# Shaping a nanobody against a glutaredoxin

The surface this nanobody comes to cover, on a glutaredoxin from Carboxydocella, spans strands, loops and neighbouring helices, with aromatic side chains lying among charged ones. All structures and changes in binding described here are computed, not measured.

Target sequence: MDKKFKITVYSKENCCLCDKAKAIIDRVKRYWELEVEEVDITMDPQLFELYKEKIPVVAIDGEPIFFGKISELWLKRELARRGE

Starting nanobody: QVQLQESGGGLVQAGGSLRLSCAASGGTSSFSVMAWFRQAPGKAREFAAGINWAGGTTDYEDSVKGRFTISRDNAKNTMYLQMNSLKPEDTAVYYCAAGPPNYLRLGRRPDYYDYWGKGTQVTVSS

The predicted pose of the binder on its target:
Amino acid sequence: MDKKFKITVYSKENCCLCDKAKAIIDRVKRYWELEVEEVDITMDPQLFELYKEKIPVVAIDGEPIFFGKISELWLKRELARRGE
Amino acid sequence: QVQLQESGGGLVQAGGSLRLSCAASGGTSSFSVMAWFRQAPGKAREFAAGINWAGGTTDYEDSVKGRFTISRDNAKNTMYLQMNSLKPEDTAVYYCAAGPPNYLRLGRRPDYYDYWGKGTQVTVSS
Repeated sequence: MDKKFKITVYSKENCCLCDKAKAIIDRVKRYWELEVEEVDITMDPQLFELYKEKIPVVAIDGEPIFFGKISELWLKRELARRGE
Repeated sequence: QVQLQESGGGLVQAGGSLRLSCAASGGTSSFSVMAWFRQAPGKAREFAAGINWAGGTTDYEDSVKGRFTISRDNAKNTMYLQMNSLKPEDTAVYYCAAGPPNYLRLGRRPDYYDYWGKGTQVTVSS
């Protein structure tokens, strides 16, 4: 069953870990249909206060699942669990 | 190198309260999911409560819901379990557990947790 997921990456400019997370998500697109959006936390004071020391934060269908250094293996595992 | 150290266990009368602590060390800023498991004599280790840091999400096994409260002090990198209205069936060794780095989703199965403390005994007398 092919499930489409919405991936939200909470990030900011000049963020090396954020760039790495986006690259991992791009690789994972080969296996799942992903709708990816990037949200710059510096544009929203509430998001900035919440995530300023945790970025990147990766949410799947609105639920924050990963932060900081993102594992491709764990991302694939989480998407697989949600598709079943 | 990651170490989890439980404290706060002991002997308490039924109806009493205890507060367990789990201090995490060794590169623990990446731990976002932590949980308490417990193992009663002759039984399998079972999930009691879990918490993720970033979402504020908690989960409780049904038999402890309403009596136990899990919390976390991120500045001290310490997780707590407040246990109220204790019953003799709460008697067990309580284990602190931490999930993979940077993963926020809670799970109830022991194999979702990579790091474990040595356990602290909680004994509830009648």

Residues are numbered sequentially along each chain, not by an antibody scheme. Every substitution is in the binder, and each candidate is built on and compared with the best design so far.

## 1. P100N

Does P100N give the starting binder better predicted affinity? No, poorer. It replaces a rigid CDR3 proline with a polar asparagine, but neither version has a reliable placement on the target, so contacts cannot explain the drop. The starting design stays.

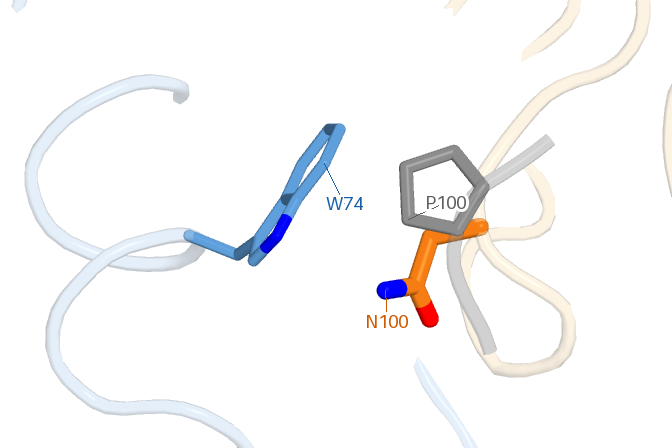
P100N near target W74, with the old side chain gray, the new one orange and target residues blue. Throughout, dashed lines are the polar contacts of just the one model drawn; only those that persist from model to model count as bonds in the text.

## 2. R105K and Y115W

Is the R105K, Y115W variant predicted to bind more tightly or more loosely? Far more tightly, and it becomes the best design so far.

A credible complex now emerges. In CDR3, K105 rests on target I65 and forms a salt bridge with target E78, despite the like charge of target R82 nearby. Binder W115 lies against target W74, where its larger ring may help bury surface. The credit belongs to the pair.

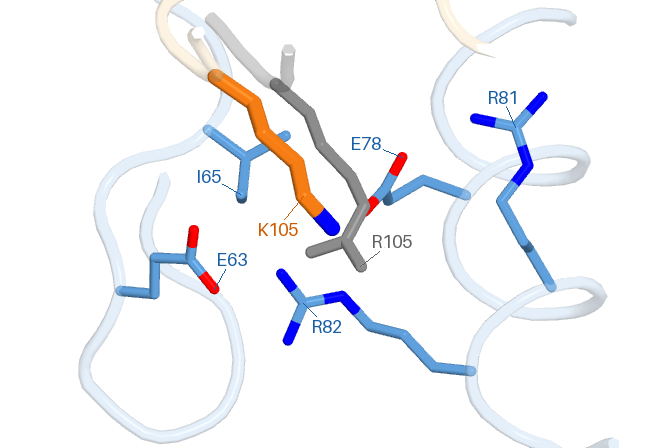
R105K among target E63, I65, E78, R81 and R82.

## 3. N102Q and K105T

Do N102Q and K105T tend to improve or spoil predicted binding? They spoil it badly and are discarded.

In CDR3, N102 lies against target F67 and hydrogen-bonds to it backbone to backbone. Glutamine lengthens that side chain, while threonine removes the charge that paired K105 with target E78. Either may be why the binder no longer settles convincingly.

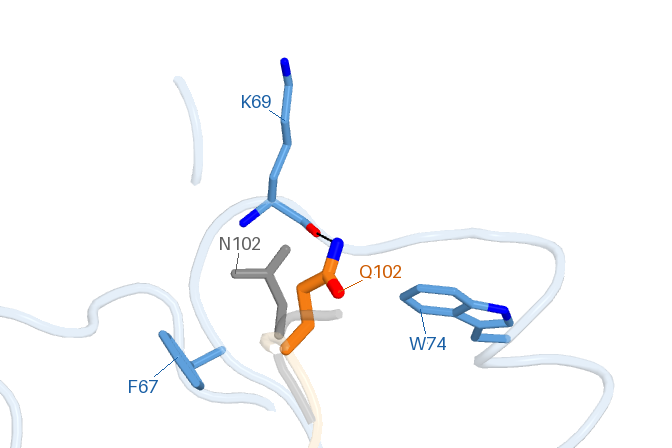
N102Q with target F67, K69 and W74.

## 4. N102Y and Y112F

Should N102Y with Y112F be a priority to make? No, predicted binding falls sharply.

Tyrosine may crowd the spot beside target F67. Phenylalanine keeps the ring that CDR3's Y112 lays against target R81, removing only its hydroxyl. The resulting placement is too uncertain to read.

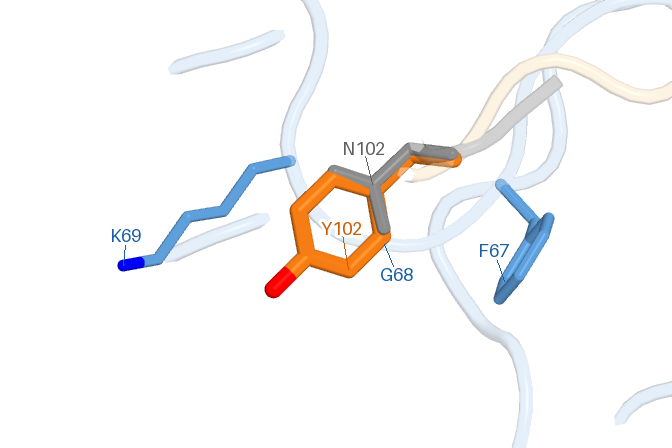
N102Y beside target F67, G68 and K69.

## 5. P100T and P101V

Do P100T and P101V give better predicted affinity? No, far poorer.

Both CDR3 prolines sit against target W74, and without them no dependable complex forms. Proline stiffens a loop and fits well against aromatic rings, so both shape and contact may suffer.

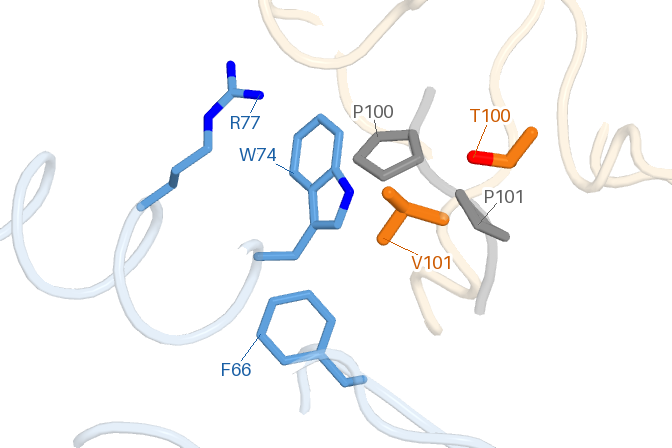
P100T and P101V with target F66, W74 and R77.

## 6. S32N and G55F

Is the S32N, G55F variant expected to bind more tightly or more loosely? More tightly, and both substitutions are carried forward.

In CDR1, N32 touches target F67 as serine did. In CDR2, glycine made no lasting contact, whereas F55 reaches target L50, Y51 and K54, and neighbouring binder A54 now meets target K54 too. Binder K105 gives up its salt bridge with target E78 and touches target E63. The new nonpolar contact is a plausible source of the gain, though this candidate cannot separate the substitutions.

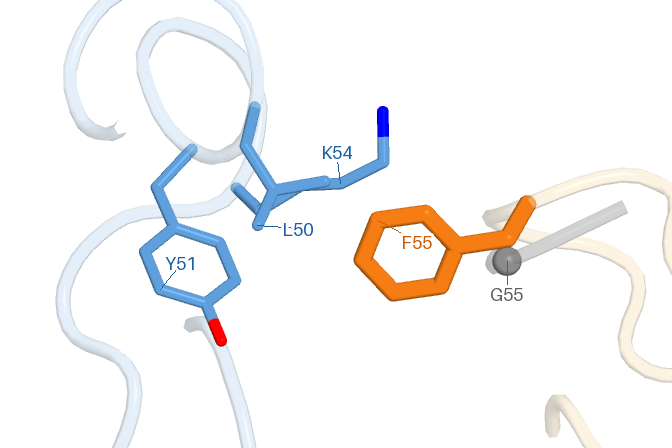
G55F with target L50, Y51 and K54.

## 7. G107S

Does G107S tend to improve or spoil predicted binding? It improves it, giving a new best design so far.

Neither residue at this CDR3 position makes steady contact with the target, so the interface offers no explanation. Serine might restrain the loop more than glycine does.

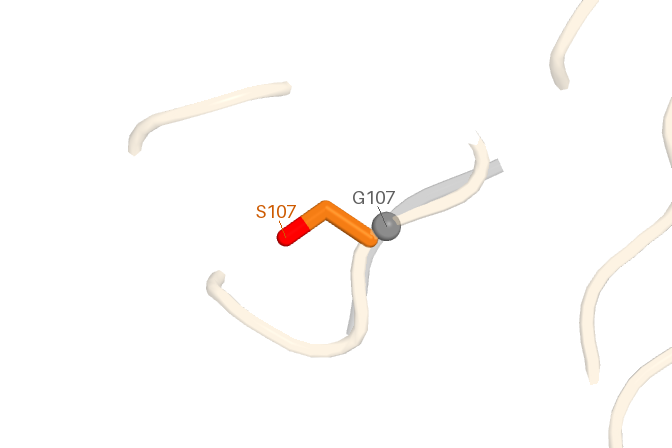
G107S, with no target residue close enough to draw.

## 8. N102D and Y103L

Do N102D and Y103L deserve priority? No, computed binding drops steeply, and both are set aside.

CDR3's Y103 fits against target I65, F66 and E78 and hydrogen-bonds to E78; leucine retains only F66. Binder D102 keeps the backbone bond to target F67, touches F66 and I70, and bonds to the backbone of S71. Binder Y112 picks up a hydrogen bond to target E78, and binder D111 pairs with target R81, though binder R109 also nears that positive charge. These gains apparently cannot offset losing the tyrosine, adding the acid, or both.

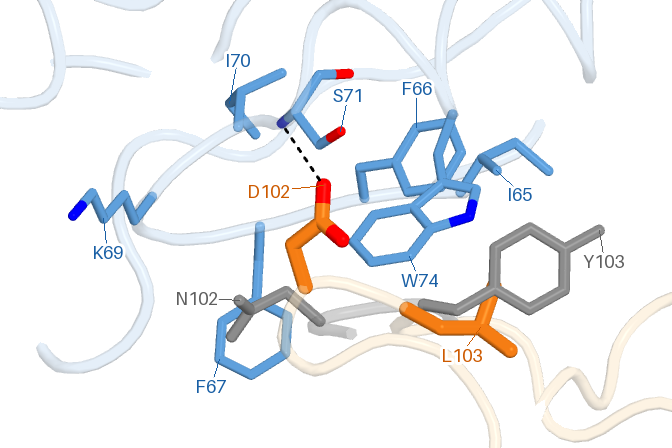
N102D and Y103L with target I65, F66, F67, K69, I70, S71 and W74.

## 9. D114A

Does D114A give better predicted affinity? No, much poorer, so aspartate stays.

CDR3's D114 forms a salt bridge with target R77 and leans on target W74. Alanine loses the bridge and only grazes the ring, while CDR2 loses contact with target L50, K54 and F67. New salt bridges, from binder R109 to target E84 and binder D111 to target R81, do not compensate. This single substitution suggests that an acid facing R77 helps seat the whole binder.

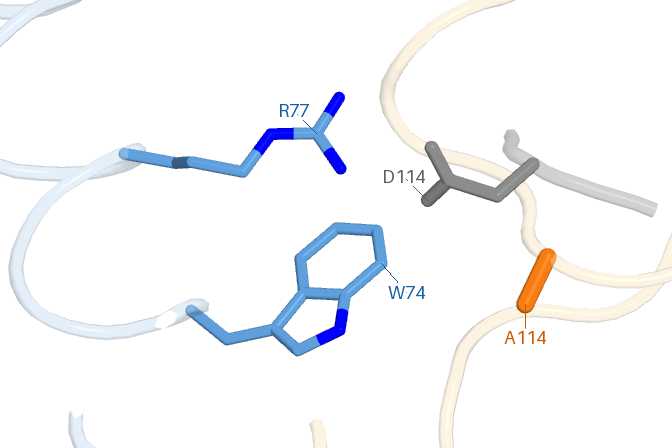
D114A beside target W74 and R77.

## 10. F55E and N102E

Is the F55E, N102E variant modelled to bind more tightly or more loosely? Far more loosely, and it is dropped.

No trustworthy arrangement remains. Glutamate probably suits the patch at target L50 and Y51 poorly, and a second one places charge beside target F67.

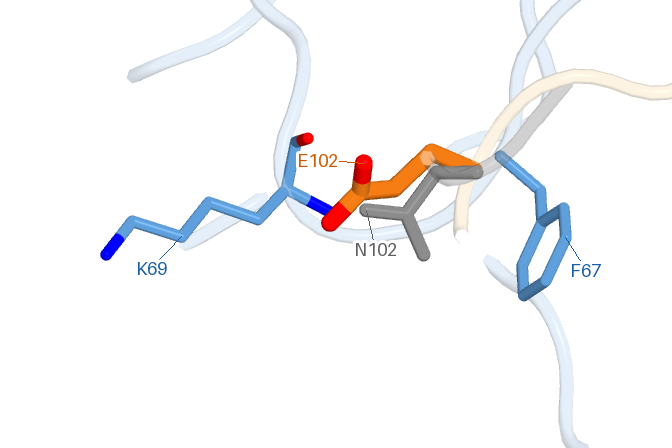
N102E near target F67 and K69.

## 11. P100G

Does P100G tend to improve or spoil predicted binding? It spoils it severely, so proline stays.

Glycine scarcely reaches target W74, which proline rested on. Binder A54 also leaves target F67, and binder Y103 no longer presses on target E78, although binder N102 adds a bond to F67's backbone. The proline probably supplies both contact and loop shape.

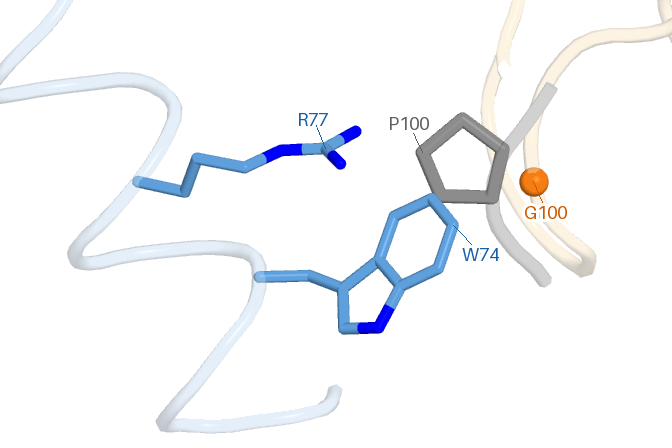
P100G with target W74 and R77.

## 12. L104G and K105R

Should L104G with K105R be prioritized? No, expected binding falls a long way.

CDR3's L104 nestles among target P64, I65, F66 and F67; glycine keeps only its backbone hydrogen bond to I65. At binder position 105, the salt bridge moves from target E63 to E78. Binder F55 shifts from target L50 and Y51 to P64 and F67, and binder P101 leaves target W74. The vacated leucine site is a likely cause, but arginine may contribute.

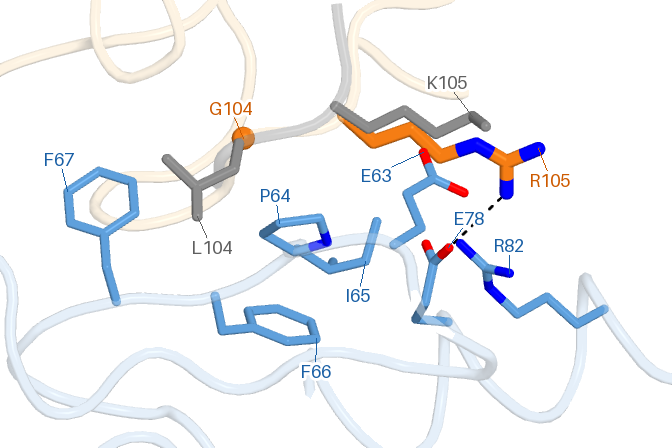
L104G and K105R with target E63, P64, I65, F66, F67, E78 and R82.

## 13. N102E and L104Y

Do N102E and L104Y give better predicted affinity? No, far poorer, and neither is kept.

The binder loses any clear placement. Tyrosine may be too bulky for the leucine's site along the target strand, but N102E also appears in another much weaker candidate and could be responsible.

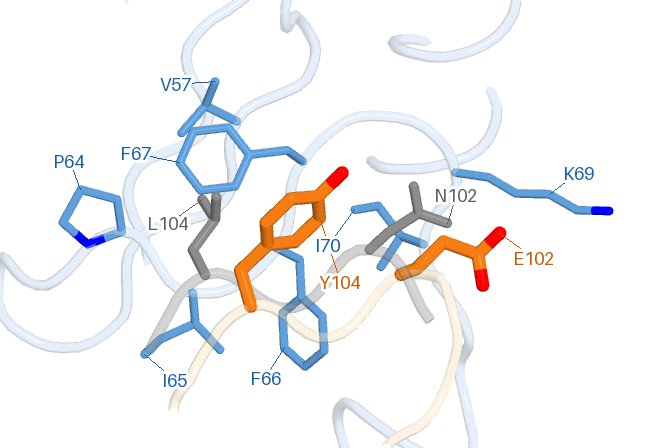
N102E and L104Y with target V57, P64, I65, F66, F67, K69 and I70.

## 14. A54E and Y112V

Is the A54E, Y112V variant predicted to bind more tightly or more loosely? Much more loosely, so it is discarded.

In CDR2, E54 gains a salt bridge with target K54 but loses alanine's contact with target F67. Binder V112 still touches target R81, with a smaller side chain. Binder Y103 stops pressing on target E78, and binder K105 loses its bridge to target E63. A new charge pair need not bring a net gain.

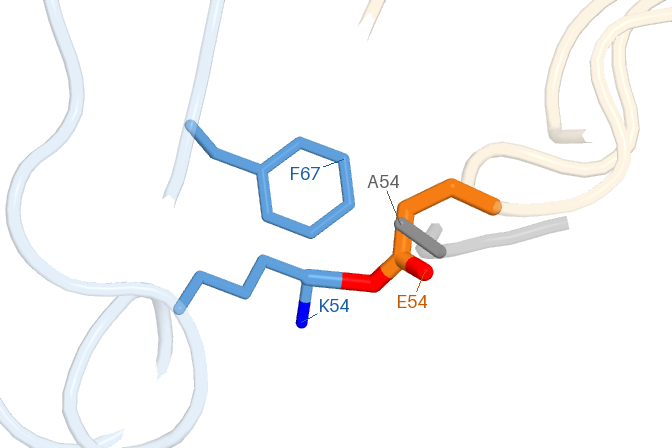
A54E with target K54 and F67.

## 15. F55A and Y103D

Do F55A and Y103D tend to improve or spoil computed binding? They spoil it greatly, and neither is kept.

Alanine removes the ring covering target L50 and Y51. Aspartate removes the ring on target I65 and F66 and may repel target E78. The complex becomes too uncertain to apportion blame.

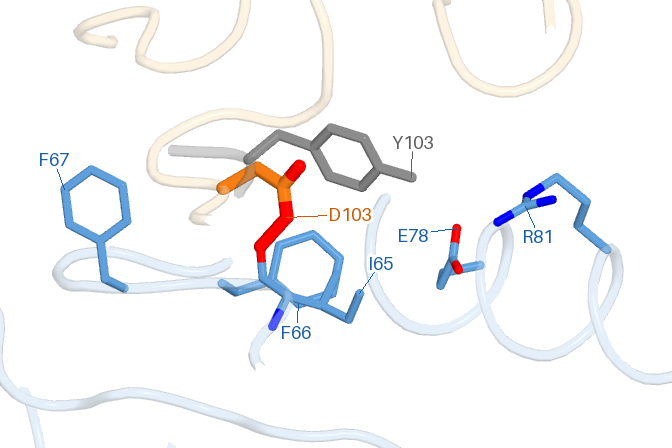
Y103D with target I65, F66, F67, E78 and R81.

## 16. N102S and Y112L

Are N102S and Y112L worth prioritizing? No, predicted binding falls.

Binder S102 preserves asparagine's contacts and adds hydrogen bonds to the backbone of target F67 and K69. Binder L112 still touches target R81. However, binder P101 slips off target W74 and binder Y103 eases away from target E78. The loss is milder than with other pairs altering position 102, perhaps because serine is small and neutral.

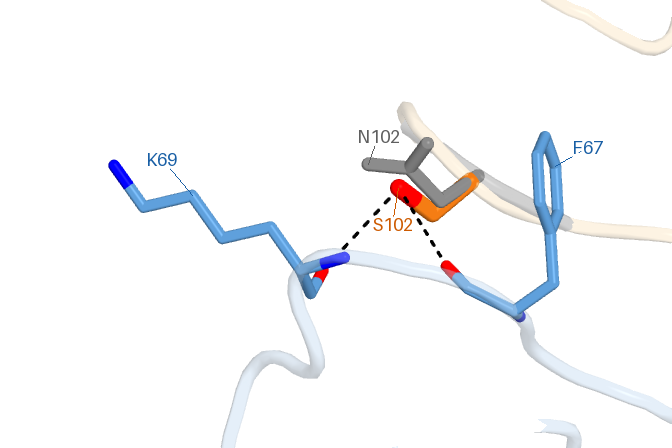
N102S beside target F67 and K69.

## 17. N102Y and Y112Q

Do N102Y and Y112Q give better predicted affinity? No, far poorer, and both are dropped.

As with the earlier N102Y candidate, no convincing complex forms. Crowding at target F67 would fit both results, but here the ring against target R81 is also lost.

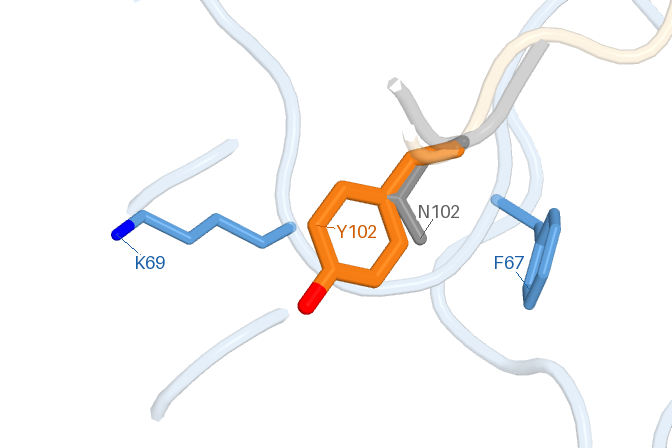
N102Y near target F67 and K69.

## 18. K105S and Y112D

Is the K105S, Y112D variant expected to bind more tightly or more loosely? Far more loosely, so it is set aside.

Serine cannot replace lysine's salt bridge with target E63 and offers little to target I65. Aspartate could in principle pair with target R81, but no reliable placement survives to show it.

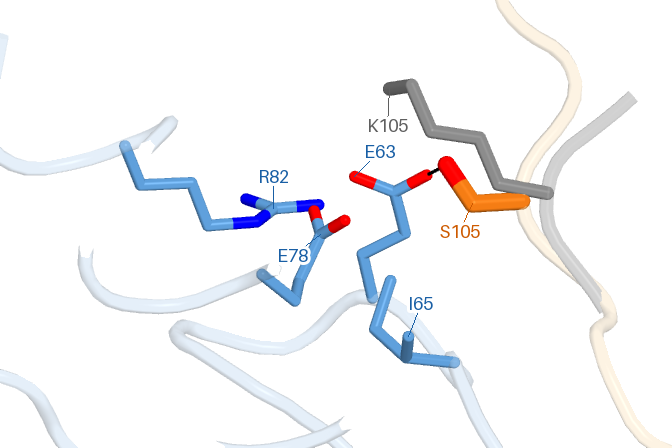
K105S with target E63, I65, E78 and R82.

## 19. F55N

Does F55N tend to improve or spoil predicted binding? It spoils it badly, so phenylalanine stays.

Asparagine holds none of the ring's contacts with target L50, Y51 and K54. Binder A54 also loses target K54 and F67, and binder L104 loses target F66. Made alone, this substitution supports reading F55 as a hydrophobic anchor.

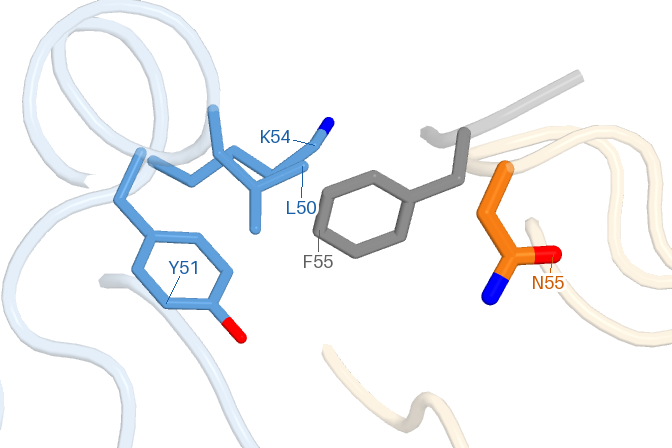
F55N with target L50, Y51 and K54.

## What this target wants

The best design overall is candidate 7, carrying S32N, G55F, R105K, G107S and Y115W. It has a confidently modelled interface and is predicted to bind far better than the start.

Final sequence: QVQLQESGGGLVQAGGSLRLSCAASGGTSSFNVMAWFRQAPGKAREFAAGINWAFGTTDYEDSVKGRFTISRDNAKNTMYLQMNSLKPEDTAVYYCAAGPPNYLKLSRRPDYYDWWGKGTQVTVSS

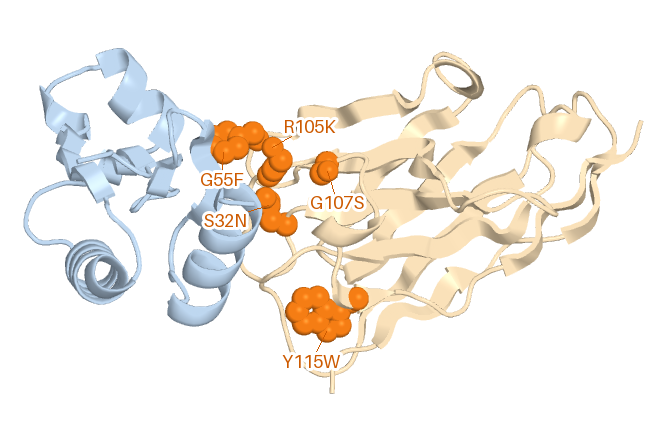
The final complex, with the target pale blue, the binder pale orange and side chains that differ from the start as orange spheres.

The predictions favor a CDR3 that runs along target P64 to F67, held by backbone hydrogen bonds from binder N102 and L104. They favor a small neutral residue at 102, tyrosine at 103 to meet target E78, leucine at 104, and lysine at 105 within reach of target E63 or E78. Binder P100, P101 and W115 cover target W74, binder D114 pairs with target R77, and binder Y112 lies against target R81. In CDR2, they favor a large hydrophobic side chain at 55 for target L50 and Y51, with alanine beside it at 54.

Single substitutions give the firmest evidence for binder F55, P100, D114 and the non-contacting S107; the other preferences rest on paired changes. The predictions argue against shrinking the nonpolar anchors, removing the acid at 114, putting bulk or negative charge at 102, and trading close nonpolar contact for extra polar bonds.